# Mutating an antibody Fv against the pilus assembly protein PilL

The starting design was an antibody Fv that sat against the type IV pilus assembly protein PilL of Desulfofervidus auxilii, using mainly CDR-H2, CDR-L1, CDR-L3 and nearby framework. All structures and affinity changes described here were predicted by computer, not measured.

Target: MRKRWLCLTFIGIMLFFLTHTGFTHGHYYFNGKVNAISKGYINVSGKDFYITQDCRVAIHKKVNGAFFENPASLRDIKIGDWVTVKVIGNLVTEILIERYKR

Starting design: VH: EVQLLESGGGLVQPGGSLRLSCAASGFTFSDYDMSWVRQAPGKGLELVSDILSKKKGGATYYSDSVKDRFTISRDDSKNTLYLQMNSLRAEDTAVYYCTVSRNDAFAYWGQGTLVTVSS VL: DIQLTQSPSSLSASVGDRVTITCRASQSLDTDPIINLHWYQQKPGKAPKLLIYRVSNLQSGVPSRFSGSGSGTDFTLTISSLQPEDFATYYCQHTEVIWSTFGGGTKVEIK

Modelled complex:
């Protein structure tokens, strides 16, 4: 077994080799409504998550049938927004704000 | 009675290292976010680093000016906050304060420990 | 990236004066769920002391002559009747989700 983790090009993938007792952690996505946000913390549909320093934020919009993703910041997140969070363990590394116009 | 007592400051040459400690009492240490804030002589306040509570996974944040040189850590069993400072520069000269957060504010502060980086 | 600009940078006042210090945020804070704008007092050679948290809440043990207010980009600390022990430097500070910033400070001196 090589001692290197596959990094970076696999935002959506991962496997820890079972040299760690107890757990294999990849990333997963969770979506829901923002109930709260404060220092280092976001609650999405009743589940607590903790935000990393380098957390990426973006807004998903759909305009005239076309889909767009625009860079955003944590300040753009509002209570009541629908979000998709990328989670590794209990840490959030990405937040996608789902904003769709009708 | 929240008490915070910093130690480990002193005179060090550029490129050197120091480790600051902050002994805490009067609250359940593991429940609270802790920070280091510094103040250069005659200057304002600057956040150096945060370490979040155990419940928040002990997440750490750093100012860009110290990232990759300083490491914040905590030992909840000893009620102690640490700052390992490596590759010290003259601009790191400051009084370093230990703080504990309540209501997202820096609610309590230690007396500070002076770090002087000069040749 | 919120920057805080305090004004004035210094002022001279007499005991008994009403003193107002301002802190301007580089962006409106009105969309925050809770506005984490705080005020601190620092006397020479001493550590800062929290006065006001979240715009207008008085920290325990702080005299009622201190008050805070504001919204949007503009926030104020008011001392209704300046006392001899109030000559100090005052800092505003904002707590973001990941980071926190301080204003540059306002020094209040004896006239």
């Amino acid at each position: 077994m090589r001692k290197r983790w596959l990094c970076l090009t696999f935002i959506g993938i991962m496997l820890f080799f079972l040299t760690h007792t107890g757990f294999t952690h990849g990333h997963y996505y969770f979506n829901g409504k923002v109930n709260a946000i404060s220092k280092g913390y976001i609650n999405v549909s009743g589940k607590d998550f903790y935000i990393t320093q380098d957390c990426r934020v973006a807004i998903h919009k759909k305009v005239n049938g076309a889909f767009f993703e625009n860079p955003a910041s944590l300040r753009d997140i509002k209570i009541g927004d629908w979000v998709t969070v990328k989670v590794i363990g209990n840490l959030v590394t990405e937040i996608l704000i789902e904003r769709y116009k009708r | 009675e929240v008490q915070l007592l910093e130690s480990g400051g002193g005179l060090v040459q550029p490129g050197g290292s120091l480790r600051l400690s902050c002994a805490a009492s009067g609250f359940t240490f593991s429940d609270y976010d802790m920070s280091w804030v510094r103040q250069a002589p005659g200057k304002g306040l600057e956040l150096v680093s945060d370490i979040l509570s155990k419940k928040k996974g002990g997440a750490t944040y750093y100012s860009d000016s110290v990232k990759d040189r300083f490491t914040i850590s905590r030992d909840d069993s000893k009620n102690t906050l640490y700052l390992q400072m490596n590759s010290l520069r003259a601009e790191d000269t400051a009084v370093y304060y230990c703080t504990v957060s309540r209501n997202d504010a820096f609610a309590y502060w230690g007396q500070g420990t002076l770090v002087t980086v000069s040749s | 990236d919120i920057q805080l600009t305090q004004s004035p940078s210094s002022l001279s006042a007499s005991v008994g004066d009403r003193v107002t210090i301002t802190c301007r945020a580089s962006q409106s804070l009105d969309t925050d769920p809770i506005i984490n704008l705080h005020w601190y007092q620092q006397k020479p050679g001493k550590a800062p002391k929290l006065l006001i948290y979240r715009v207008s809440n008085l920290q325990s043990g702080v005299p009622s002559r201190f008050s805070g207010s504001g919204s949007g980009t503009d926030f104020t600390l008011t001392i209704s009747s300046l006392q001899p022990e109030d000559f100090a430097t005052y800092y505003c500070q904002h707590t973001e989700v990941i980071w926190s910033t301080f204003g540059g400070g306002t020094k209040v001196e004896i006239k």

Numbering runs sequentially along each chain. Antibody residues are marked heavy or light, and unmarked residues belong to the target.

Both chains met at the target loop containing K39 and G40. Heavy D50 formed a salt bridge with K39, heavy L52 and heavy Y61 lay against the loop, and heavy K56 hydrogen-bonded to its backbone. Heavy K67 paired with D54. From CDR-L3, light V97 and light I98 covered a largely hydrophobic patch around I37, I51 and L74. On a target helix, R75 made salt bridges with light D32 and light E96.

Each mutant was compared with its parent, the best design up to that point.

## 1. Light Q27D + light V97I

Predicted affinity was essentially unchanged by light Q27D + light V97I, so the starting design remained the parent. Light I97, one carbon larger than valine, kept the packing against I37, S38 and L74 and the main-chain hydrogen bond with G40. Light residue 27 only grazed R75 before and after. Elsewhere, light E96 lost its salt bridge with R75, at no evident net cost.

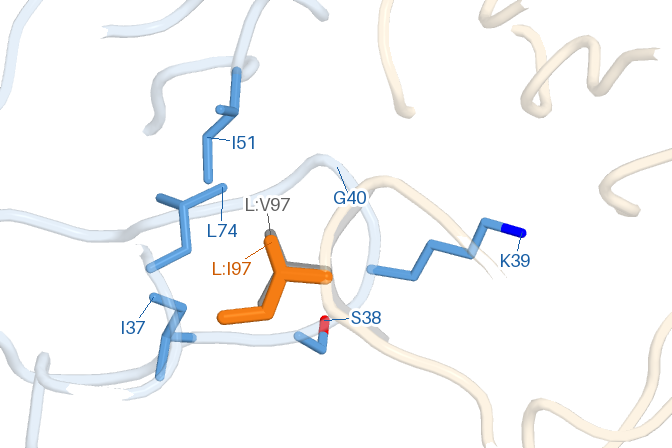
Light V97I, with the old side chain in gray, the new one in orange and target residues including I37, S38, G40 and L74 in blue. Each close-up shows one of several predicted models, with close polar atoms joined by dashes; the text goes by what most predictions agree on, which may be fewer bonds.

## 2. Light L29S + light V97H

With light L29S + light V97H, predicted affinity decreased sharply. Light L29 had merely brushed R75, whereas light V97 had nestled against I37, S38 and L74. A larger, polar histidine may suit that patch poorly, though the serine could also have unsettled CDR-L1. The mutant could not be placed reliably on the target, so its contacts were unknown, and it was dropped.

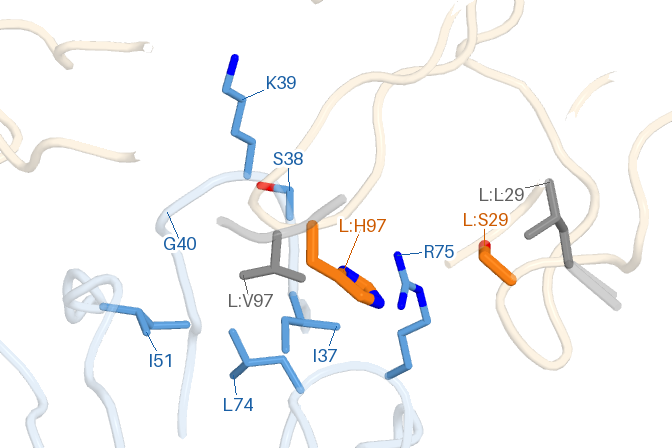
Light V97H + light L29S, with target residues including I37, S38, L74 and R75.

## 3. Light S28D + light I98F

Light S28D + light I98F caused a large decrease in predicted affinity and was discarded. In the parent, light S28 hydrogen-bonded to R75 through its backbone, and light I98 rested on I51, Q53 and L74. No dependable binding geometry emerged for the mutant. Aspartate could in principle retain a backbone bond, so crowding by the phenylalanine ring was a plausible but unproven cause.

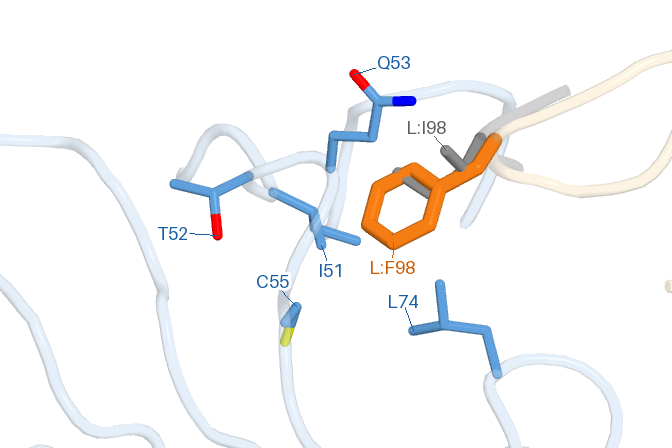
Light I98F beside target residues including I51, Q53 and L74.

## 4. Light I34F + light V97Y

Predicted affinity fell steeply for light I34F + light V97Y, and the parent stayed. Light I34 had made no persistent contact with the target, and the mutant's placement was uncertain. Tyrosine may have been too bulky for the space by I37 and L74, where the main chain had to lie close to G40. The phenylalanine might equally have distorted CDR-L1.

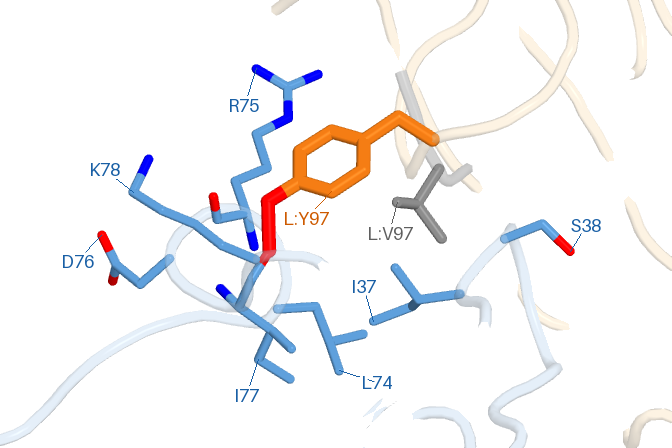
Light V97Y with target residues including I37, S38, L74 and R75.

## 5. Heavy D104T + light I98L

Heavy D104T + light I98L decreased predicted affinity and was not kept. Heavy T104 lacked the aspartate's glancing contact with S38 and K39, while light L98 still met I51, Q53 and L74. Other contacts disappeared: the hydrogen bond from heavy K56 to the K39 backbone, and the packing of heavy Y61 against K39 and light T31 against K78. Altered branching at light 98, or the loss of a negative charge near K39, may have shifted how the Fv sat.

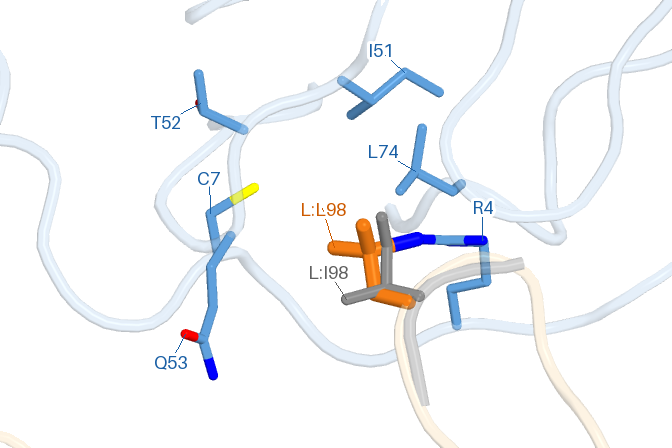
Light I98L near target residues including I51, Q53 and L74, with the parent laid onto the mutant's pose.

## 6. Light L29F + light D32S

A large decrease in predicted affinity followed light L29F + light D32S, leaving the parent in place. Light D32 had formed a salt bridge with R75, which light L29 scarcely reached. The mutant had no trustworthy pose, but a neutral serine cannot replace an ion pair. That loss was a reasonable suspect, alongside the extra bulk at light 29.

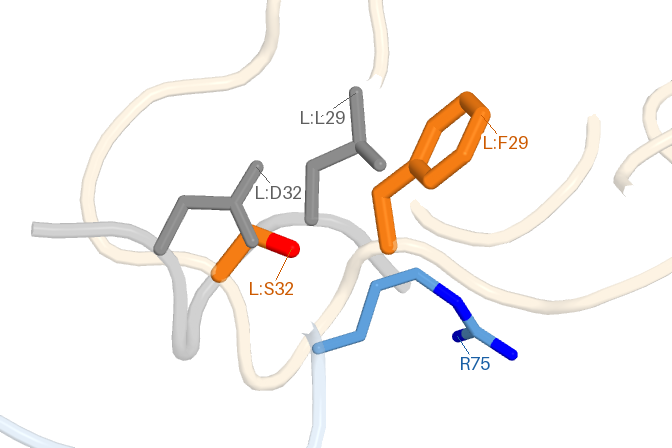
Light D32S + light L29F beside target R75.

## 7. Light E96I + light I98S

Light E96I + light I98S lowered predicted affinity greatly and was rejected. Light E96 had lain along R75 and paired with its charge, while light I98 had covered I51, Q53 and L74. The mutant, whose binding mode was unresolved, offered a hydrocarbon in place of the acid and a small polar group in place of the hydrophobe. Either mismatch could have been responsible.

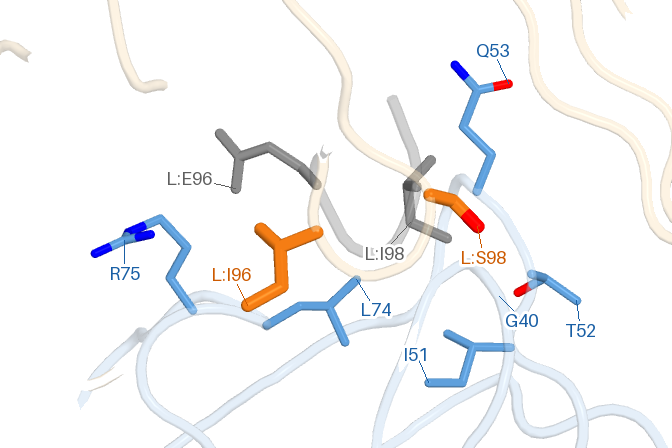
Light I98S + light E96I, with target residues including I51, Q53, L74 and R75.

## 8. Heavy D50M + heavy D104T

For heavy D50M + heavy D104T, predicted affinity decreased markedly, and neither mutation was retained. Heavy D50 had been the salt-bridge partner of K39, and heavy D104 had lain at the fringe of S38 and K39. No convincing complex was modelled. Removing both acids probably left the lysine's charge poorly compensated.

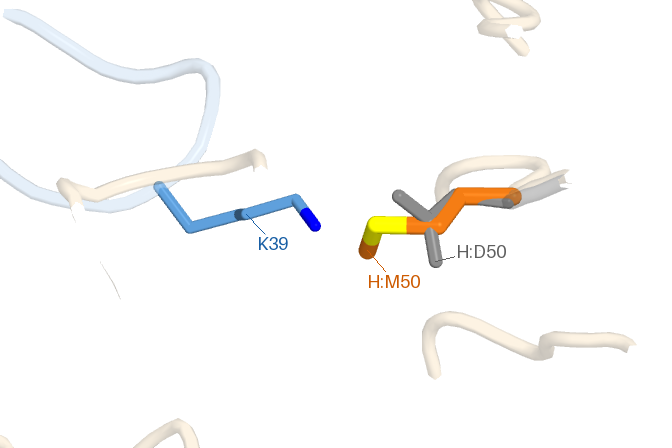
Heavy D50M beside target K39, with the mutant laid onto the parent's pose.

## 9. Light L29R + light T95G

Light L29R + light T95G was set aside after a steep decrease in predicted affinity. Light L29 had only skimmed R75, as light T95 had K39, and the mutant could not be positioned with confidence. The contacts therefore did not explain the result. Changed loop conformations or repulsion between arginines were possibilities.

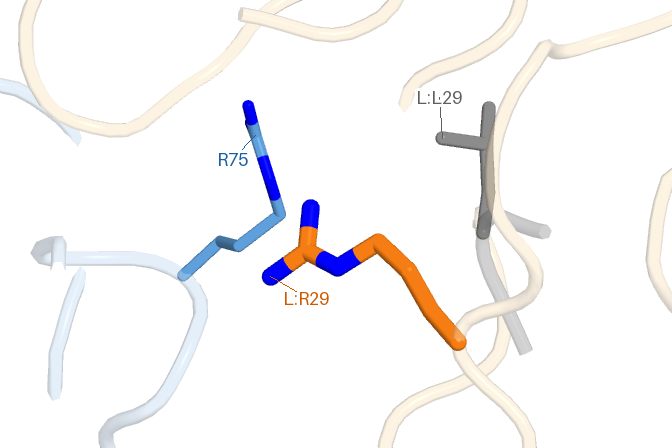
Light L29R beside target R75.

## 10. Light D32V + light I98P

Predicted affinity dropped far below the parent's with light D32V + light I98P, so the pair went no further. Valine removed the charge that had paired with R75. Proline replaced the side chain lying on I51, Q53 and L74 and may have constrained the CDR-L3 backbone. The mutant's pose was unreliable, and these effects could not be separated.

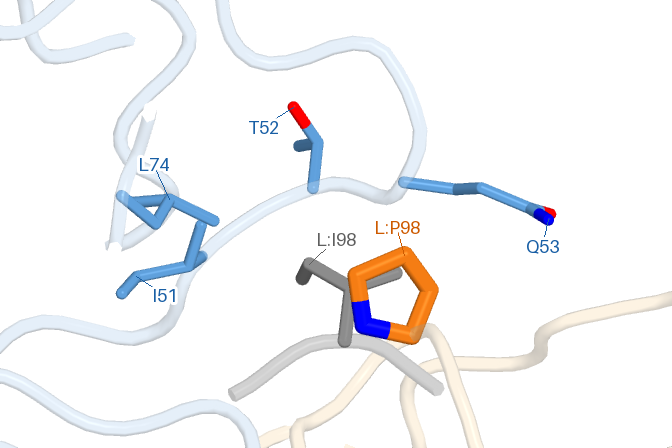
Light I98P near target I51, T52, Q53 and L74, with the mutant laid onto the parent's pose.

## 11. Heavy D50E + light I98S

Heavy D50E + light I98S brought a severe decrease in predicted affinity, and the parent stood. Glutamate preserved the charge that had faced K39, though its extra length might not have fitted. Serine again removed hydrophobic bulk that had met I51 and L74. Both mutants carrying light I98S lacked a credible pose, which cast suspicion on it without isolating it.

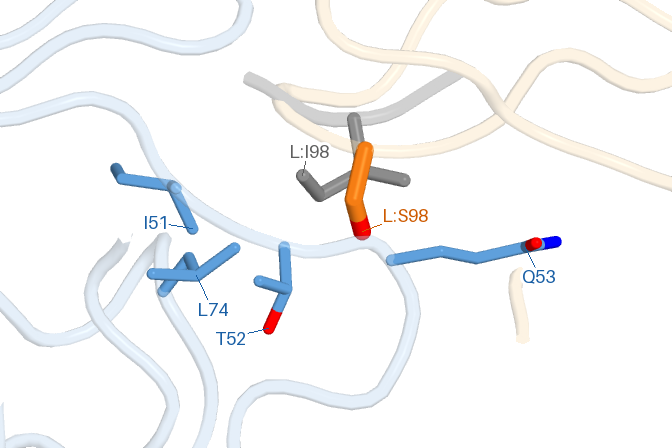
Light I98S with target I51, T52, Q53 and L74.

## 12. Heavy L52A + light P33I

Predicted affinity decreased strongly with heavy L52A + light P33I, which was not carried forward. Heavy L52 had leaned on K39 and G40, and light P33 on I79. The new contacts could not be established. Alanine may have been too short to cover the target loop, and losing proline may have loosened CDR-L1.

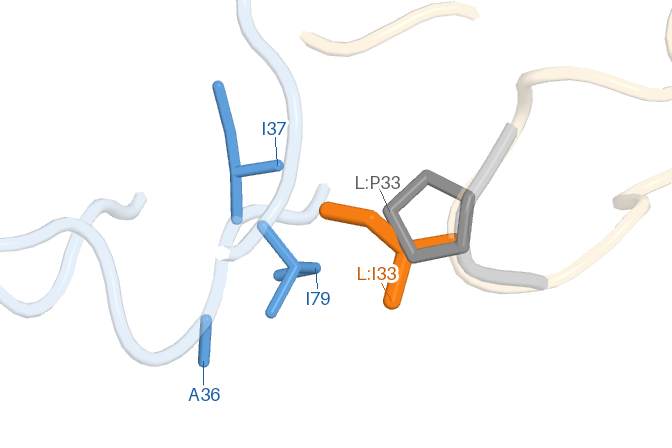
Light P33I near target A36, I37 and I79, with the mutant laid onto the parent's pose.

## 13. Heavy L52D + light E96D

Heavy L52D + light E96D decreased predicted affinity by a wide margin and was dropped. Heavy D52 put a short, charged group where leucine had covered K39 and G40, while light D96 shortened the acid that had paired with R75. Lost nonpolar packing at heavy 52 would fit the previous mutant too, but no reliable structure was available to support that reading.

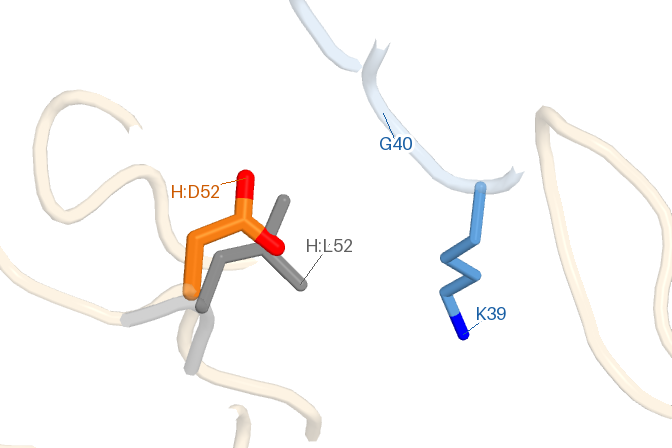
Heavy L52D beside target K39 and G40, with the mutant laid onto the parent's pose.

## 14. Heavy D104M + light E96L

With heavy D104M + light E96L, predicted affinity plunged, and the starting design remained the parent. Light E96 had been salt-bridged to R75, and heavy D104 had lightly touched S38 and K39. The mutant found no well-defined position, perhaps because it had lost negative charge near both basic residues.

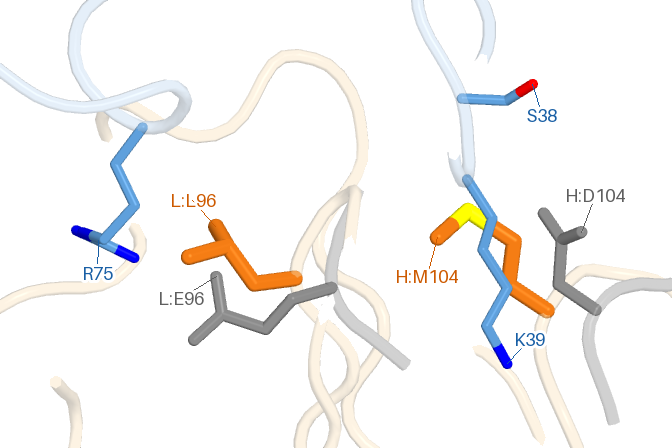
Light E96L + heavy D104M with target S38, K39 and R75.

## 15. Heavy G57E + light V97I

Heavy G57E + light V97I produced a large increase in predicted affinity, and this mutant became the parent. Heavy G57 had made no lasting target contact, but the glutamate lay against Y50 and hydrogen-bonded to N90. Its methylene groups suit an aromatic neighbour, and its carboxylate can accept a hydrogen bond. Light I97 preserved the contacts with I37, S38, L74 and G40. Because light V97I had also appeared in the neutral first mutant, heavy G57E was the likelier source of the gain, although it was never tested alone.

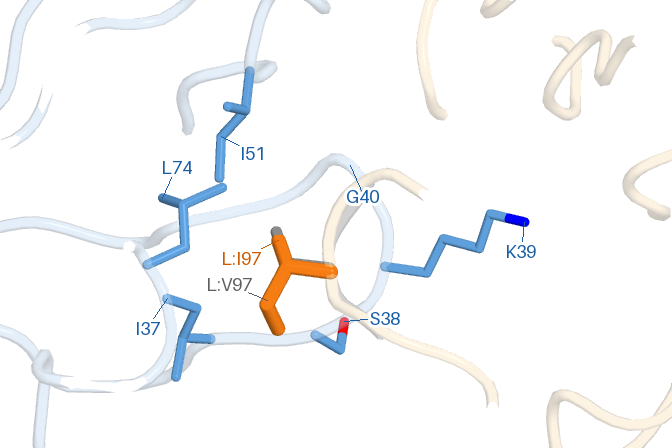
Light V97I with target residues including I37, S38, G40 and L74.

## 16. Light Q27D + light E96D

Predicted affinity increased when light Q27D + light E96D was added to the new parent, and both mutations were kept. Light D96 retained the packing and salt bridge with R75, while light D27, like the glutamine, hardly reached it. These unchanged contacts did not explain the gain, though a shorter acid or more negative charge near R75 may have helped. The tolerance of light E96D here suggested that heavy L52D had been the greater problem in mutant 13, albeit in a different parent.

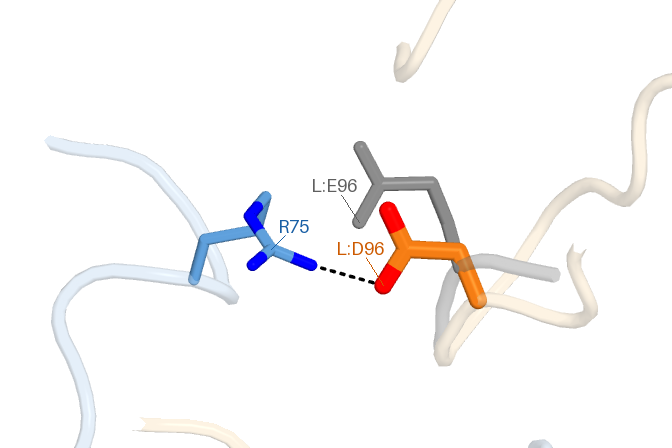
Light E96D beside target R75.

## The final design and what the target favors

Mutant 16 was the best overall, carrying heavy G57E + light Q27D + light E96D + light V97I. Its predicted affinity was far above that of the starting design.

Final design: VH: EVQLLESGGGLVQPGGSLRLSCAASGFTFSDYDMSWVRQAPGKGLELVSDILSKKKEGATYYSDSVKDRFTISRDDSKNTLYLQMNSLRAEDTAVYYCTVSRNDAFAYWGQGTLVTVSS VL: DIQLTQSPSSLSASVGDRVTITCRASDSLDTDPIINLHWYQQKPGKAPKLLIYRVSNLQSGVPSRFSGSGSGTDFTLTISSLQPEDFATYYCQHTDIIWSTFGGGTKVEIK

Its interface was modelled with confidence. Heavy E57 reached L91 as well as Y50 and N90, and the backbones of heavy K55 and light I98 hydrogen-bonded to Y50 and K39, respectively.

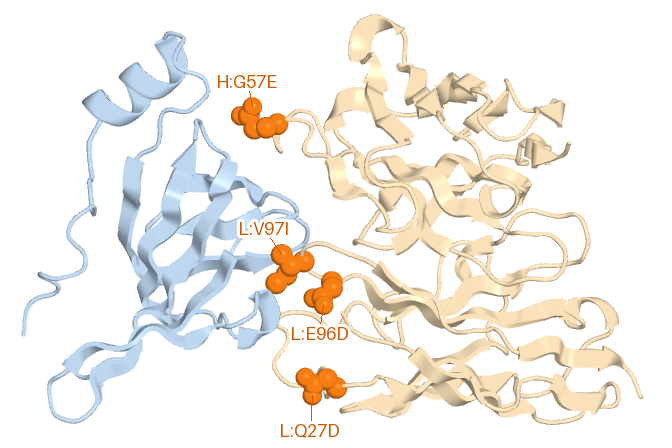
The whole final complex, with the target in pale blue, the binder in pale orange and side chains that differ from the start as orange spheres.

The predictions favored acidic partners for the target's basic residues: aspartate at heavy 50 for K39, and acids at light 32 and light 96 for R75. They favored compact, beta-branched hydrophobes on the patch around I37, I51 and L74, with valine or isoleucine at light 97 and isoleucine at light 98. The better-ranked designs also kept leucine at heavy 52 and proline at light 33, and reached Y50 and N90 with glutamate at heavy 57.

Because mutations came in pairs, each single-position preference remains an inference. With that caution, the predictions argued against removing the acids around K39 and R75, putting aromatic rings at light 97, replacing light I98 or shortening heavy L52. They also counselled care at light L29 and heavy D104, where contact was marginal but every mutant that changed either had lower predicted affinity.